Reading the interface of a minibinder against a BppU N-terminal domain protein

The starting design was a 65-residue helical minibinder that laid its first and third helices across the strands and neighboring loops of its target, a BppU N-terminal domain-containing protein from an unclassified Eggerthella.

Target sequence: MIDYALRLGVDKPIQNRAVTLRKGEKGNARLTMHVYQAAEELDLTLYDVALCVMPHGYELQCSVLNGEVVYEVEETLTAIEGDCRAYLRLSYDETDVIATQAFDIEVMEGIA

Starting design: QSFASRVIRKEDEFLELLQERGRASSEELRRVFEQQRRSLERRAESERDRAYVDAFARLHERFVQ

Here is the predicted structure of the unmutated complex.
């Protein structure tokens, strides 16, 4: 299991390395994401969190565990080879929706 | 250069506007979103391109209601 640790701001960007995955990969990688506002970790207790991925339009549900956003990589994210751009969407209710900065996901060709 | 890259650039521009907090009204955000959507629709040449535009619209509508 490979764990990608990311720090994502909602008001100021934080530099991250690209996440690199292989086409068709599942059960081998996890994204662990910390969300920041005003240089402090945002309290995620009441938020629904989805990983939104362009250009394909994925909306991937995430877990919030111990103040961390966790997404275990599954086949949807890795189905198509190529470069993607992702961000977290934080929803309190229908009127309170915010987004983090985006980060890069590179889905490389699979290995035979 | 690729259409996928163009859609991603529009996404980044929109997210940047969202994060400027208190600068843009809901009406201005909606206007920018519709302008971006129309621009992408005009340049789309294939069913794949149109699917990318639909994905852009679907994901970003949540922010402009």
């Amino acid at each position: 299991m490979i764990d990608y640790a990311l720090r994502l701001g909602v008001d100021k960007p934080i530099q991250n390395r690209a996440v690199t995955l292989r086409k068709g990969e599942k059960g081998n990688a996890r994204l662990t994401m910390h969300v920041y506002q005003a240089a402090e970790e945002l309290d995620l207790t009441l938020y629904d969190v989805a990983l939104c991925v362009m250009p394909h339009g994925y909306e991937l549900q995430c877990s919030v565990l111990n103040g961390e956003v966790v997404y275990e990589v599954e086949e949807t994210l890795t189905a198509i080879e190529g470069d993607c751009r992702a961000y977290l969407r934080l929803s309190y209710d229908e009127t309170d929706v915010i987004a983090t900065q985006a980060f890069d996901i590179e889905v490389m060709e699979g290995i035979a | 250069q690729s259409f996928a890259s163009r859609v991603i650039r529009k996404e980044d521009e929109f997210l940047e506007l969202l994060q400027e907090r208190g600068r843009a009204s809901s009406e201005e955000l909606r206007r920018v979103f519709e302008q971006q959507r129309r621009s992408l629709e005009r340049r789309a040449e294939s069913e794949r391109d149109r699917a990318y535009v639909d994905a852009f619209a679907r994901l970003h509508e949540r922010f402009v209601q």

Every structure and outcome here was computed, and none was measured.

Binder residues I8, E11, A55, F56 and L59 gathered around target M54, while binder L15 and F63 rested on target Y87. Beside this largely nonpolar patch, binder D12 formed a salt bridge with target R85. Each step made one swap in the parent sequence, meaning the best binder design up to that point.

The first swap, D12W, replaced the helix 1 aspartate paired with target R85. The variant's predicted affinity was far lower than that of the parent sequence. It could not be placed reliably on the target, so its contacts were unknown, but losing the charge pair and adding a bulky ring could both have hurt.

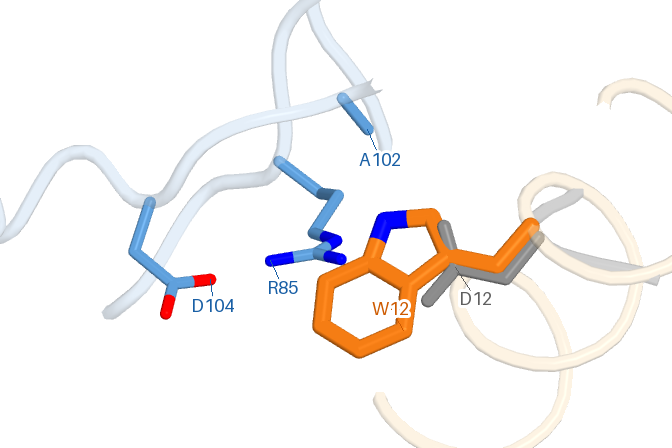
D12W laid onto the earlier design's pose, with the old side chain in gray, the new one in orange, and target R85, A102 and D104 in blue. Here and below, any dashes link polar atoms that lie close in one sampled model; a bond that most other predictions lack is treated as absent in the text.

D12N exchanged the same partner of target R85 for an amide. The prediction was a large loss of binding, again with no dependable pose. Asparagine is nearly the size of aspartate but neutral, which suggested that the negative charge itself mattered. D12 stayed.

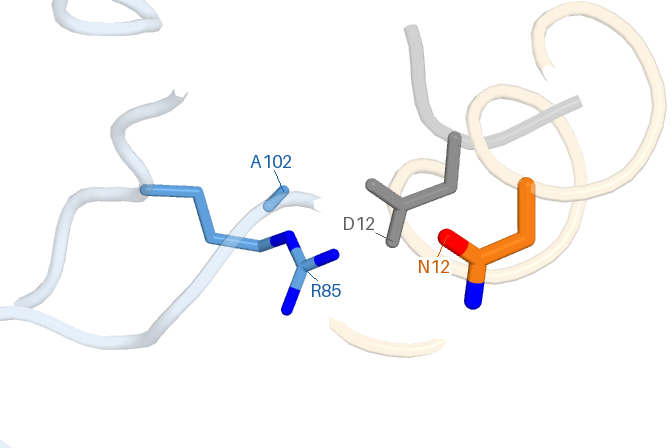
D12N beside target R85 and A102.

On helix 3, R62K changed an arginine that lay against target R89 despite their like charges. Modeling suggested that the binder retained about the same affinity, and the swap was not adopted. Lysine reproduced both the contact and the charge, a likely reason for the tie. Elsewhere, binder I8 picked up target P55.

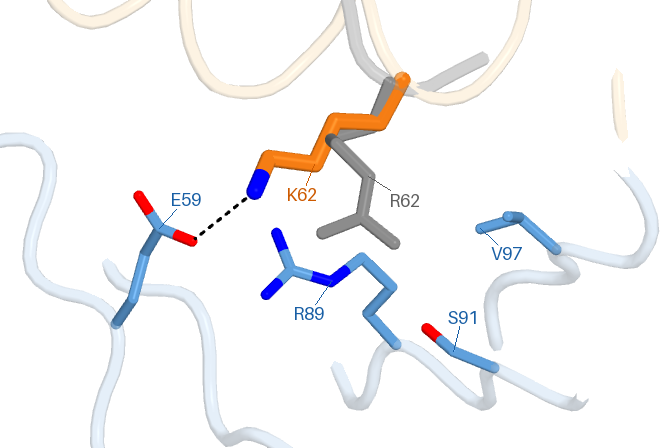
R62K with target E59, R89, S91 and V97.

I8F put an aromatic ring on helix 1, where isoleucine had touched target M54 and R85. The predicted grip was tighter than before, and this variant became the parent sequence. F8 kept those partners and also reached target P55, D83 and C84, so the broad ring probably covered surface that isoleucine had left open. Binder L15 gained target A102, while binder A4 lost target P55.

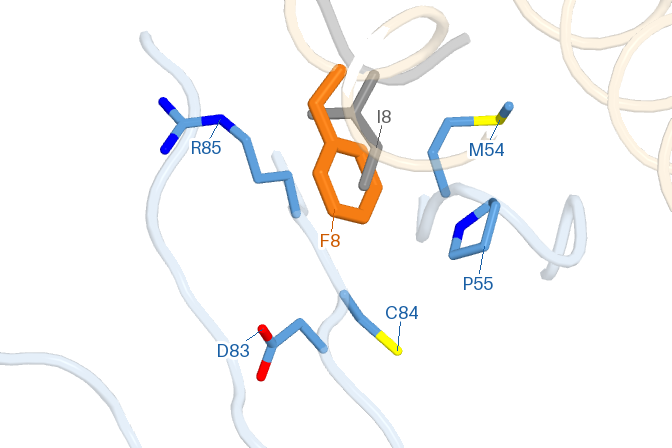
I8F among target M54, P55, D83, C84 and R85.

R62Y replaced the arginine alongside target R89 with tyrosine. Computed affinity came out far lower, so arginine remained. Tyrosine touched target E59 as well as R89, but binder L15 lost target A102. The ring may have fitted awkwardly, although these contacts did not explain so large a loss.

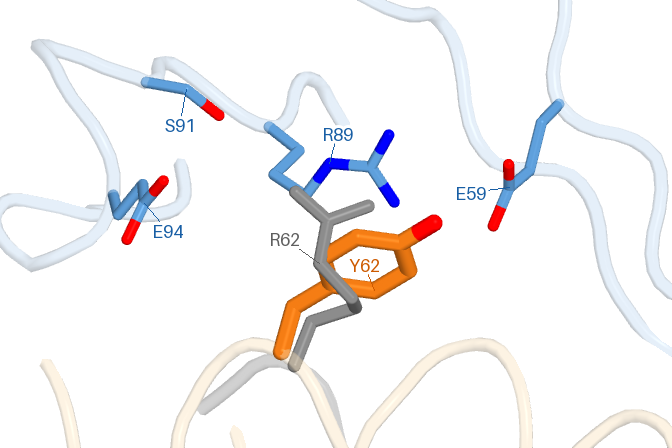
R62Y near target E59, R89, S91 and E94.

F8V substituted valine for the ring spanning target M54, P55 and D83 through R85. The prediction called for much weaker binding, and F8 was kept. Valine still met target M54, P55 and R85 but no longer reached D83 or C84. The binder also shifted, losing the contacts of its L15 with target A102 and its Y52 with target H56, along with the hydrogen bond from its Q19 to target A99. The larger ring apparently helped seat the whole binder.

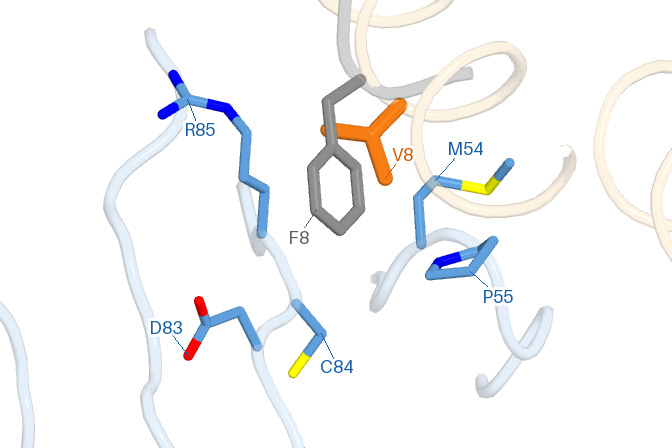
F8V with target M54, P55, D83, C84 and R85.

E11L changed a helix 1 glutamate that rested on target M54 and Y87. In the model the binder gained affinity, and the parent sequence now carried both F8 and L11. Leucine touched the same target residues, while binder F56 settled against target M54 and binder H60 gained a hydrogen bond to target Y87. Burying a carboxylate is costly, so a nonpolar side chain probably suited these neighbors better.

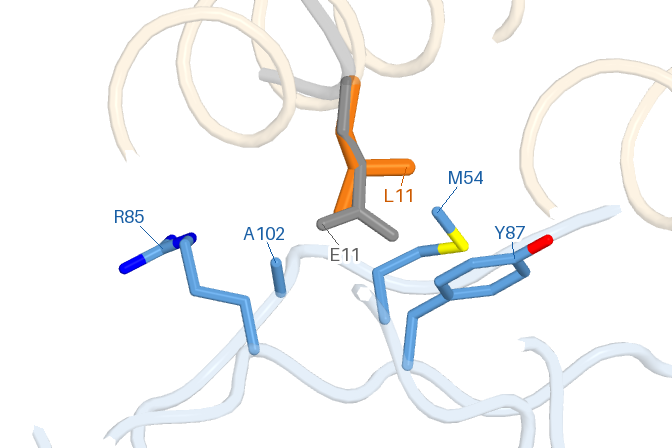
E11L beside target M54, R85, Y87 and A102.

R62P placed proline near the end of helix 3, where arginine leaned on target R89. The expected grip was neither appreciably tighter nor looser, and the parent sequence stood. Proline still touched target R89, and the backbone of binder L59 gained a hydrogen bond to that residue, perhaps offsetting the bond lost between binder Q19 and target A99. A positive charge at binder position 62 therefore seemed dispensable.

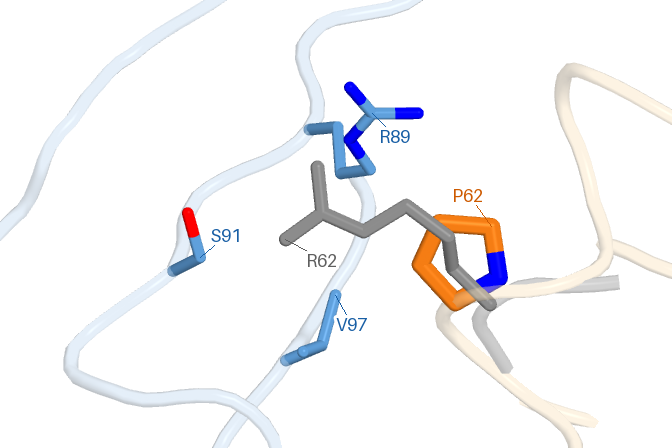
R62P with target R89, S91 and V97.

L18I altered a helix 1 leucine that only grazed target A99. Predicted affinity was essentially the same, and leucine stayed. Isoleucine made no lasting contact with the target, and binder F63 lost its contact with target Y87. Binder position 18 probably lay too far toward the rim to contribute much.

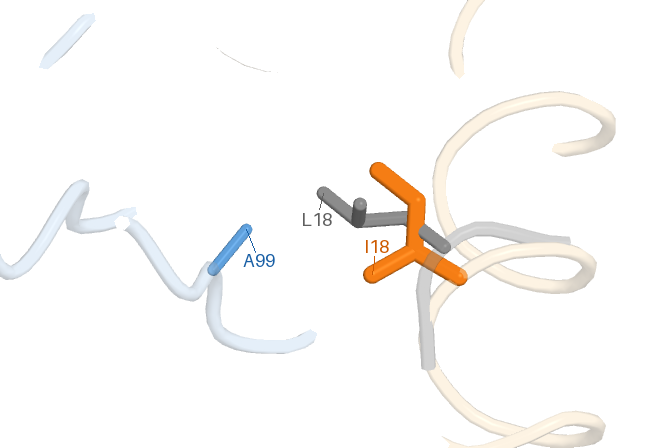
L18I near target A99.

L11M exchanged the leucine on target M54 and Y87 for methionine. The computed result was a steep drop in binding, so L11 was retained. No trustworthy pose emerged to explain it. Because methionine is also nonpolar, the advantage of leucine may have depended on its compact, branched shape.

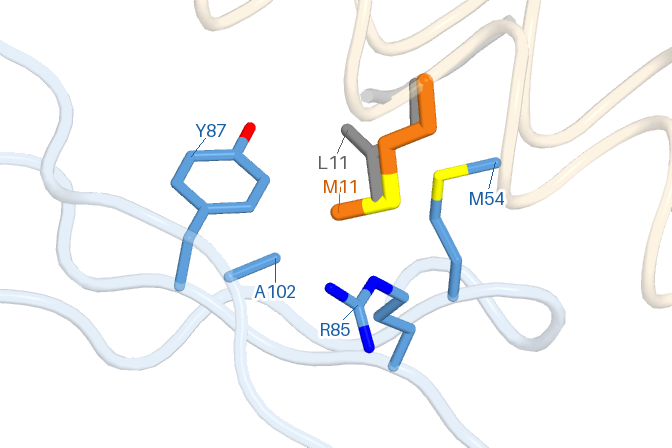
L11M with target M54, R85, Y87 and A102.

Q19M replaced a helix 1 glutamine that touched target V10 and hydrogen-bonded to the backbone of target A99 and T100. Modeling indicated that the binder held roughly its former affinity, and the swap was not carried forward. Methionine gave up those bonds but lay along target V10, D11, K12, P13 and Q101. Wider packing plausibly compensated for the lost polar interactions.

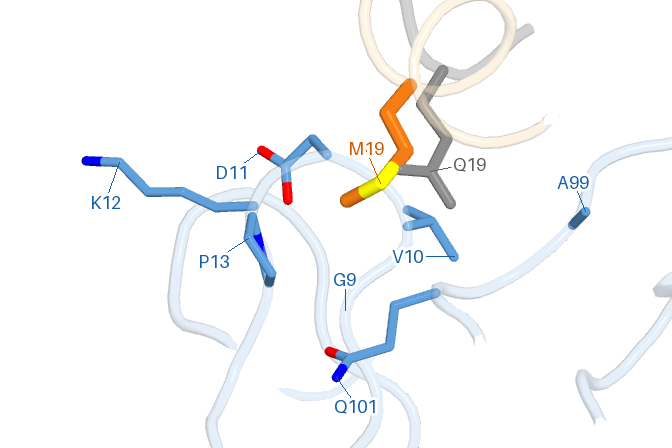
Q19M among target G9, V10, D11, K12, P13, A99 and Q101.

L18V returned to the leucine that brushed target A99. The modeled grip was about as tight as before, leaving the parent sequence unchanged. Valine also just skimmed that alanine, supporting the idea that this position was peripheral.

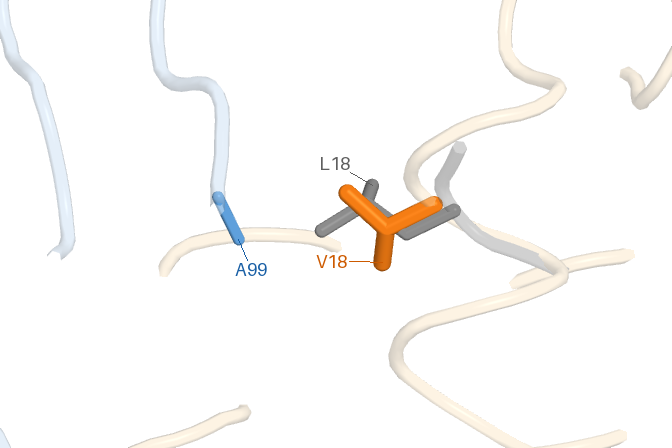
L18V next to target A99.

F56L put leucine in place of the helix 3 ring that pressed on target M54. Relative to the parent sequence, predicted affinity was much lower, and F56 stayed. The variant had no well-defined placement on the target. The ring may have been needed to enclose that methionine or to brace the binder's own helices.

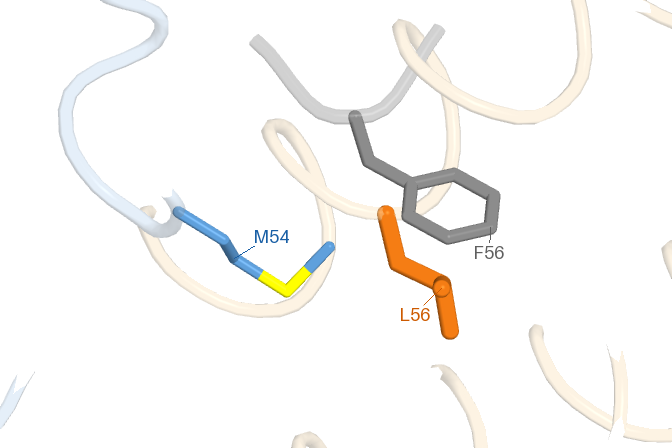
F56L beside target M54.

L11F introduced a ring where leucine met target M54 and Y87. Binding was predicted to fall sharply, and the swap was discarded. Phenylalanine kept both partners, but binder A55 lost target M54, possibly through crowding. Taken with the glutamate and methionine results, this pointed to a site selective for shape as well as nonpolar character.

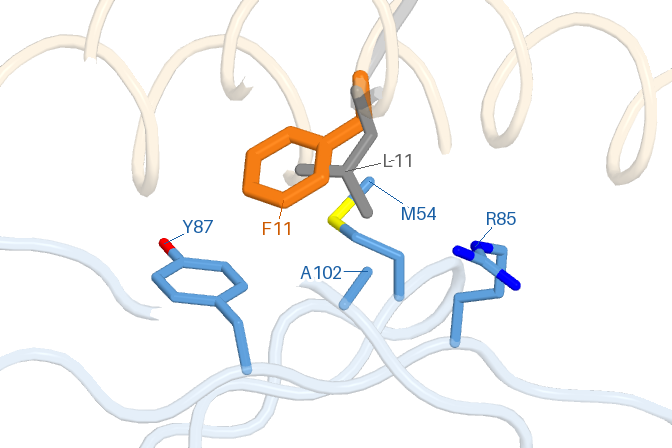
L11F with target M54, R85, Y87 and A102.

F8D placed aspartate where the ring had covered target M54, P55, D83, C84 and R85. According to the model, the binder lost a great deal of affinity, so F8 remained. No reliable pose was found. Although target R85 offered an opposite charge, a short carboxylate probably could not replace the ring's packing, and target D83 may have repelled it.

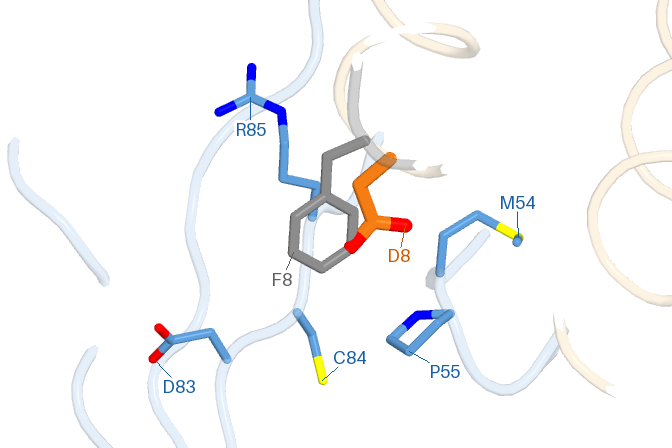
F8D laid onto the earlier design's pose, with target M54, P55, D83, C84 and R85.

S26D changed a helix 2 serine that had no persistent contact with the target. The predicted grip hardly changed, and serine was kept. Aspartate likewise stayed clear of the target, which probably explained the tolerance, although the contact between binder F56 and target M54 dropped out.

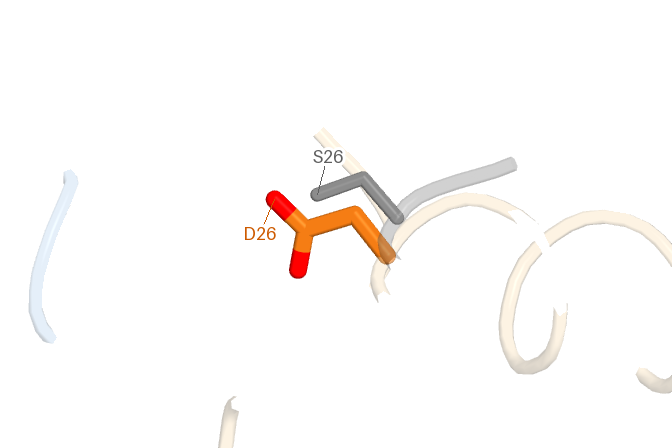
S26D, with no target residue close enough to be drawn.

R62D reversed the charge of the residue lying against target R89. Expected affinity was far below that of the parent sequence, and the swap was rejected. A salt bridge might have been anticipated, but the variant could not be positioned with confidence. Repulsion from nearby target E59 was one possible cause. Loss of the positive charge alone seemed unlikely to be responsible, since proline had been tolerated.

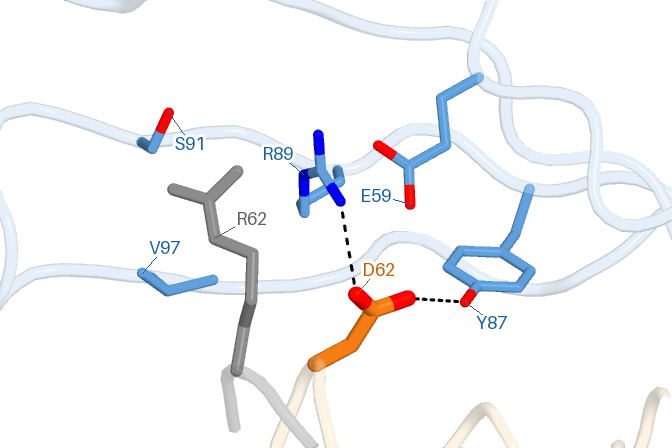
R62D near target E59, Y87, R89, S91 and V97.

L59F enlarged a helix 3 leucine that sat on target M54, G57 and E59. The prediction was reduced binding, so leucine stayed. The ring kept those neighbors and added target C52, Y58 and Y87, but the hydrogen bond from binder H60 to target Y87 disappeared. The extra bulk may have disturbed an interaction worth more than the added packing.

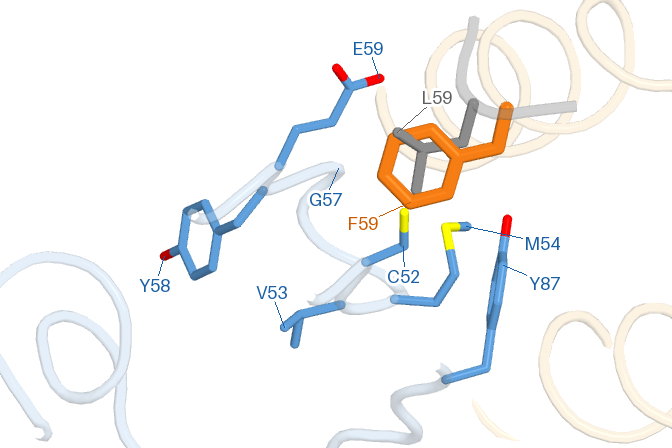
L59F among target C52, V53, M54, G57, Y58, E59 and Y87.

F63P replaced the helix 3 ring that lay across target Y87, R89, V97, I98 and A99. Modeling suggested that the binder lost affinity, and F63 was retained. Proline made no sustained target contact. Binder A55 and R58 gained contacts with target H56, and binder L59 traded its packing on target E59 for a backbone hydrogen bond to target R89. These adjustments apparently did not make up for uncovering the strands.

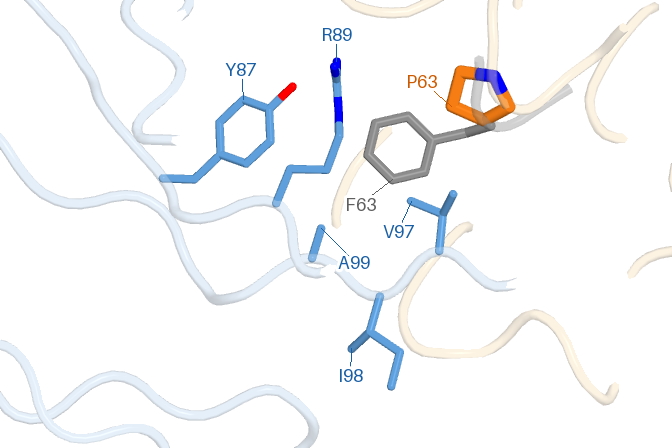
F63P with target Y87, R89, V97, I98 and A99.

The best design overall carried I8F and E11L. It was predicted to bind far better than the starting design, and its interface was modeled with confidence.

Final design: QSFASRVFRKLDEFLELLQERGRASSEELRRVFEQQRRSLERRAESERDRAYVDAFARLHERFVQ

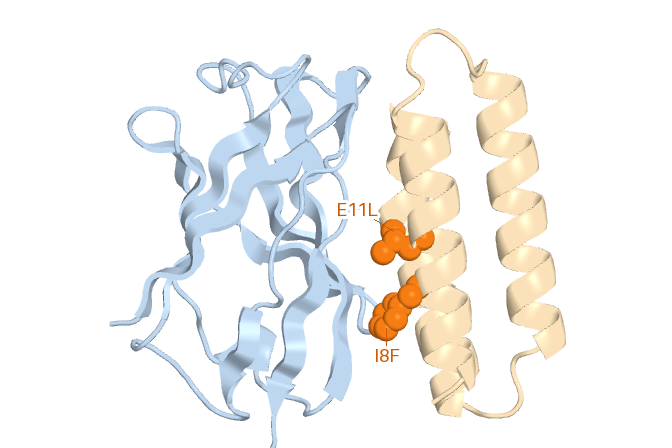
The whole final complex, with the target in pale blue, the binder in pale orange and the side chains that differ from the start as orange spheres.

The predictions favored a closely fitted nonpolar surface over target M54 and Y87, with a charge pair beside it. On binder helix 1, that meant phenylalanine at position 8 to reach from target M54 to R85, leucine at position 11, and aspartate at position 12 to pair with target R85. On helix 3, it meant phenylalanine at positions 56 and 63, with leucine at 59 apparently leaving room for binder H60 to bond to target Y87. Binder L15, Y52, A55, R58 and H60 also lined the interface, but were never varied.

The models allowed more freedom in the swaps tried at binder positions 18, 19 and 26, and position 62 accepted arginine, lysine or proline. They disfavored removing the binder's charge at 12, replacing its rings at 8, 56 or 63 with smaller side chains, using glutamate, methionine or phenylalanine at 11, enlarging 59 to phenylalanine, and placing tyrosine or aspartate at 62.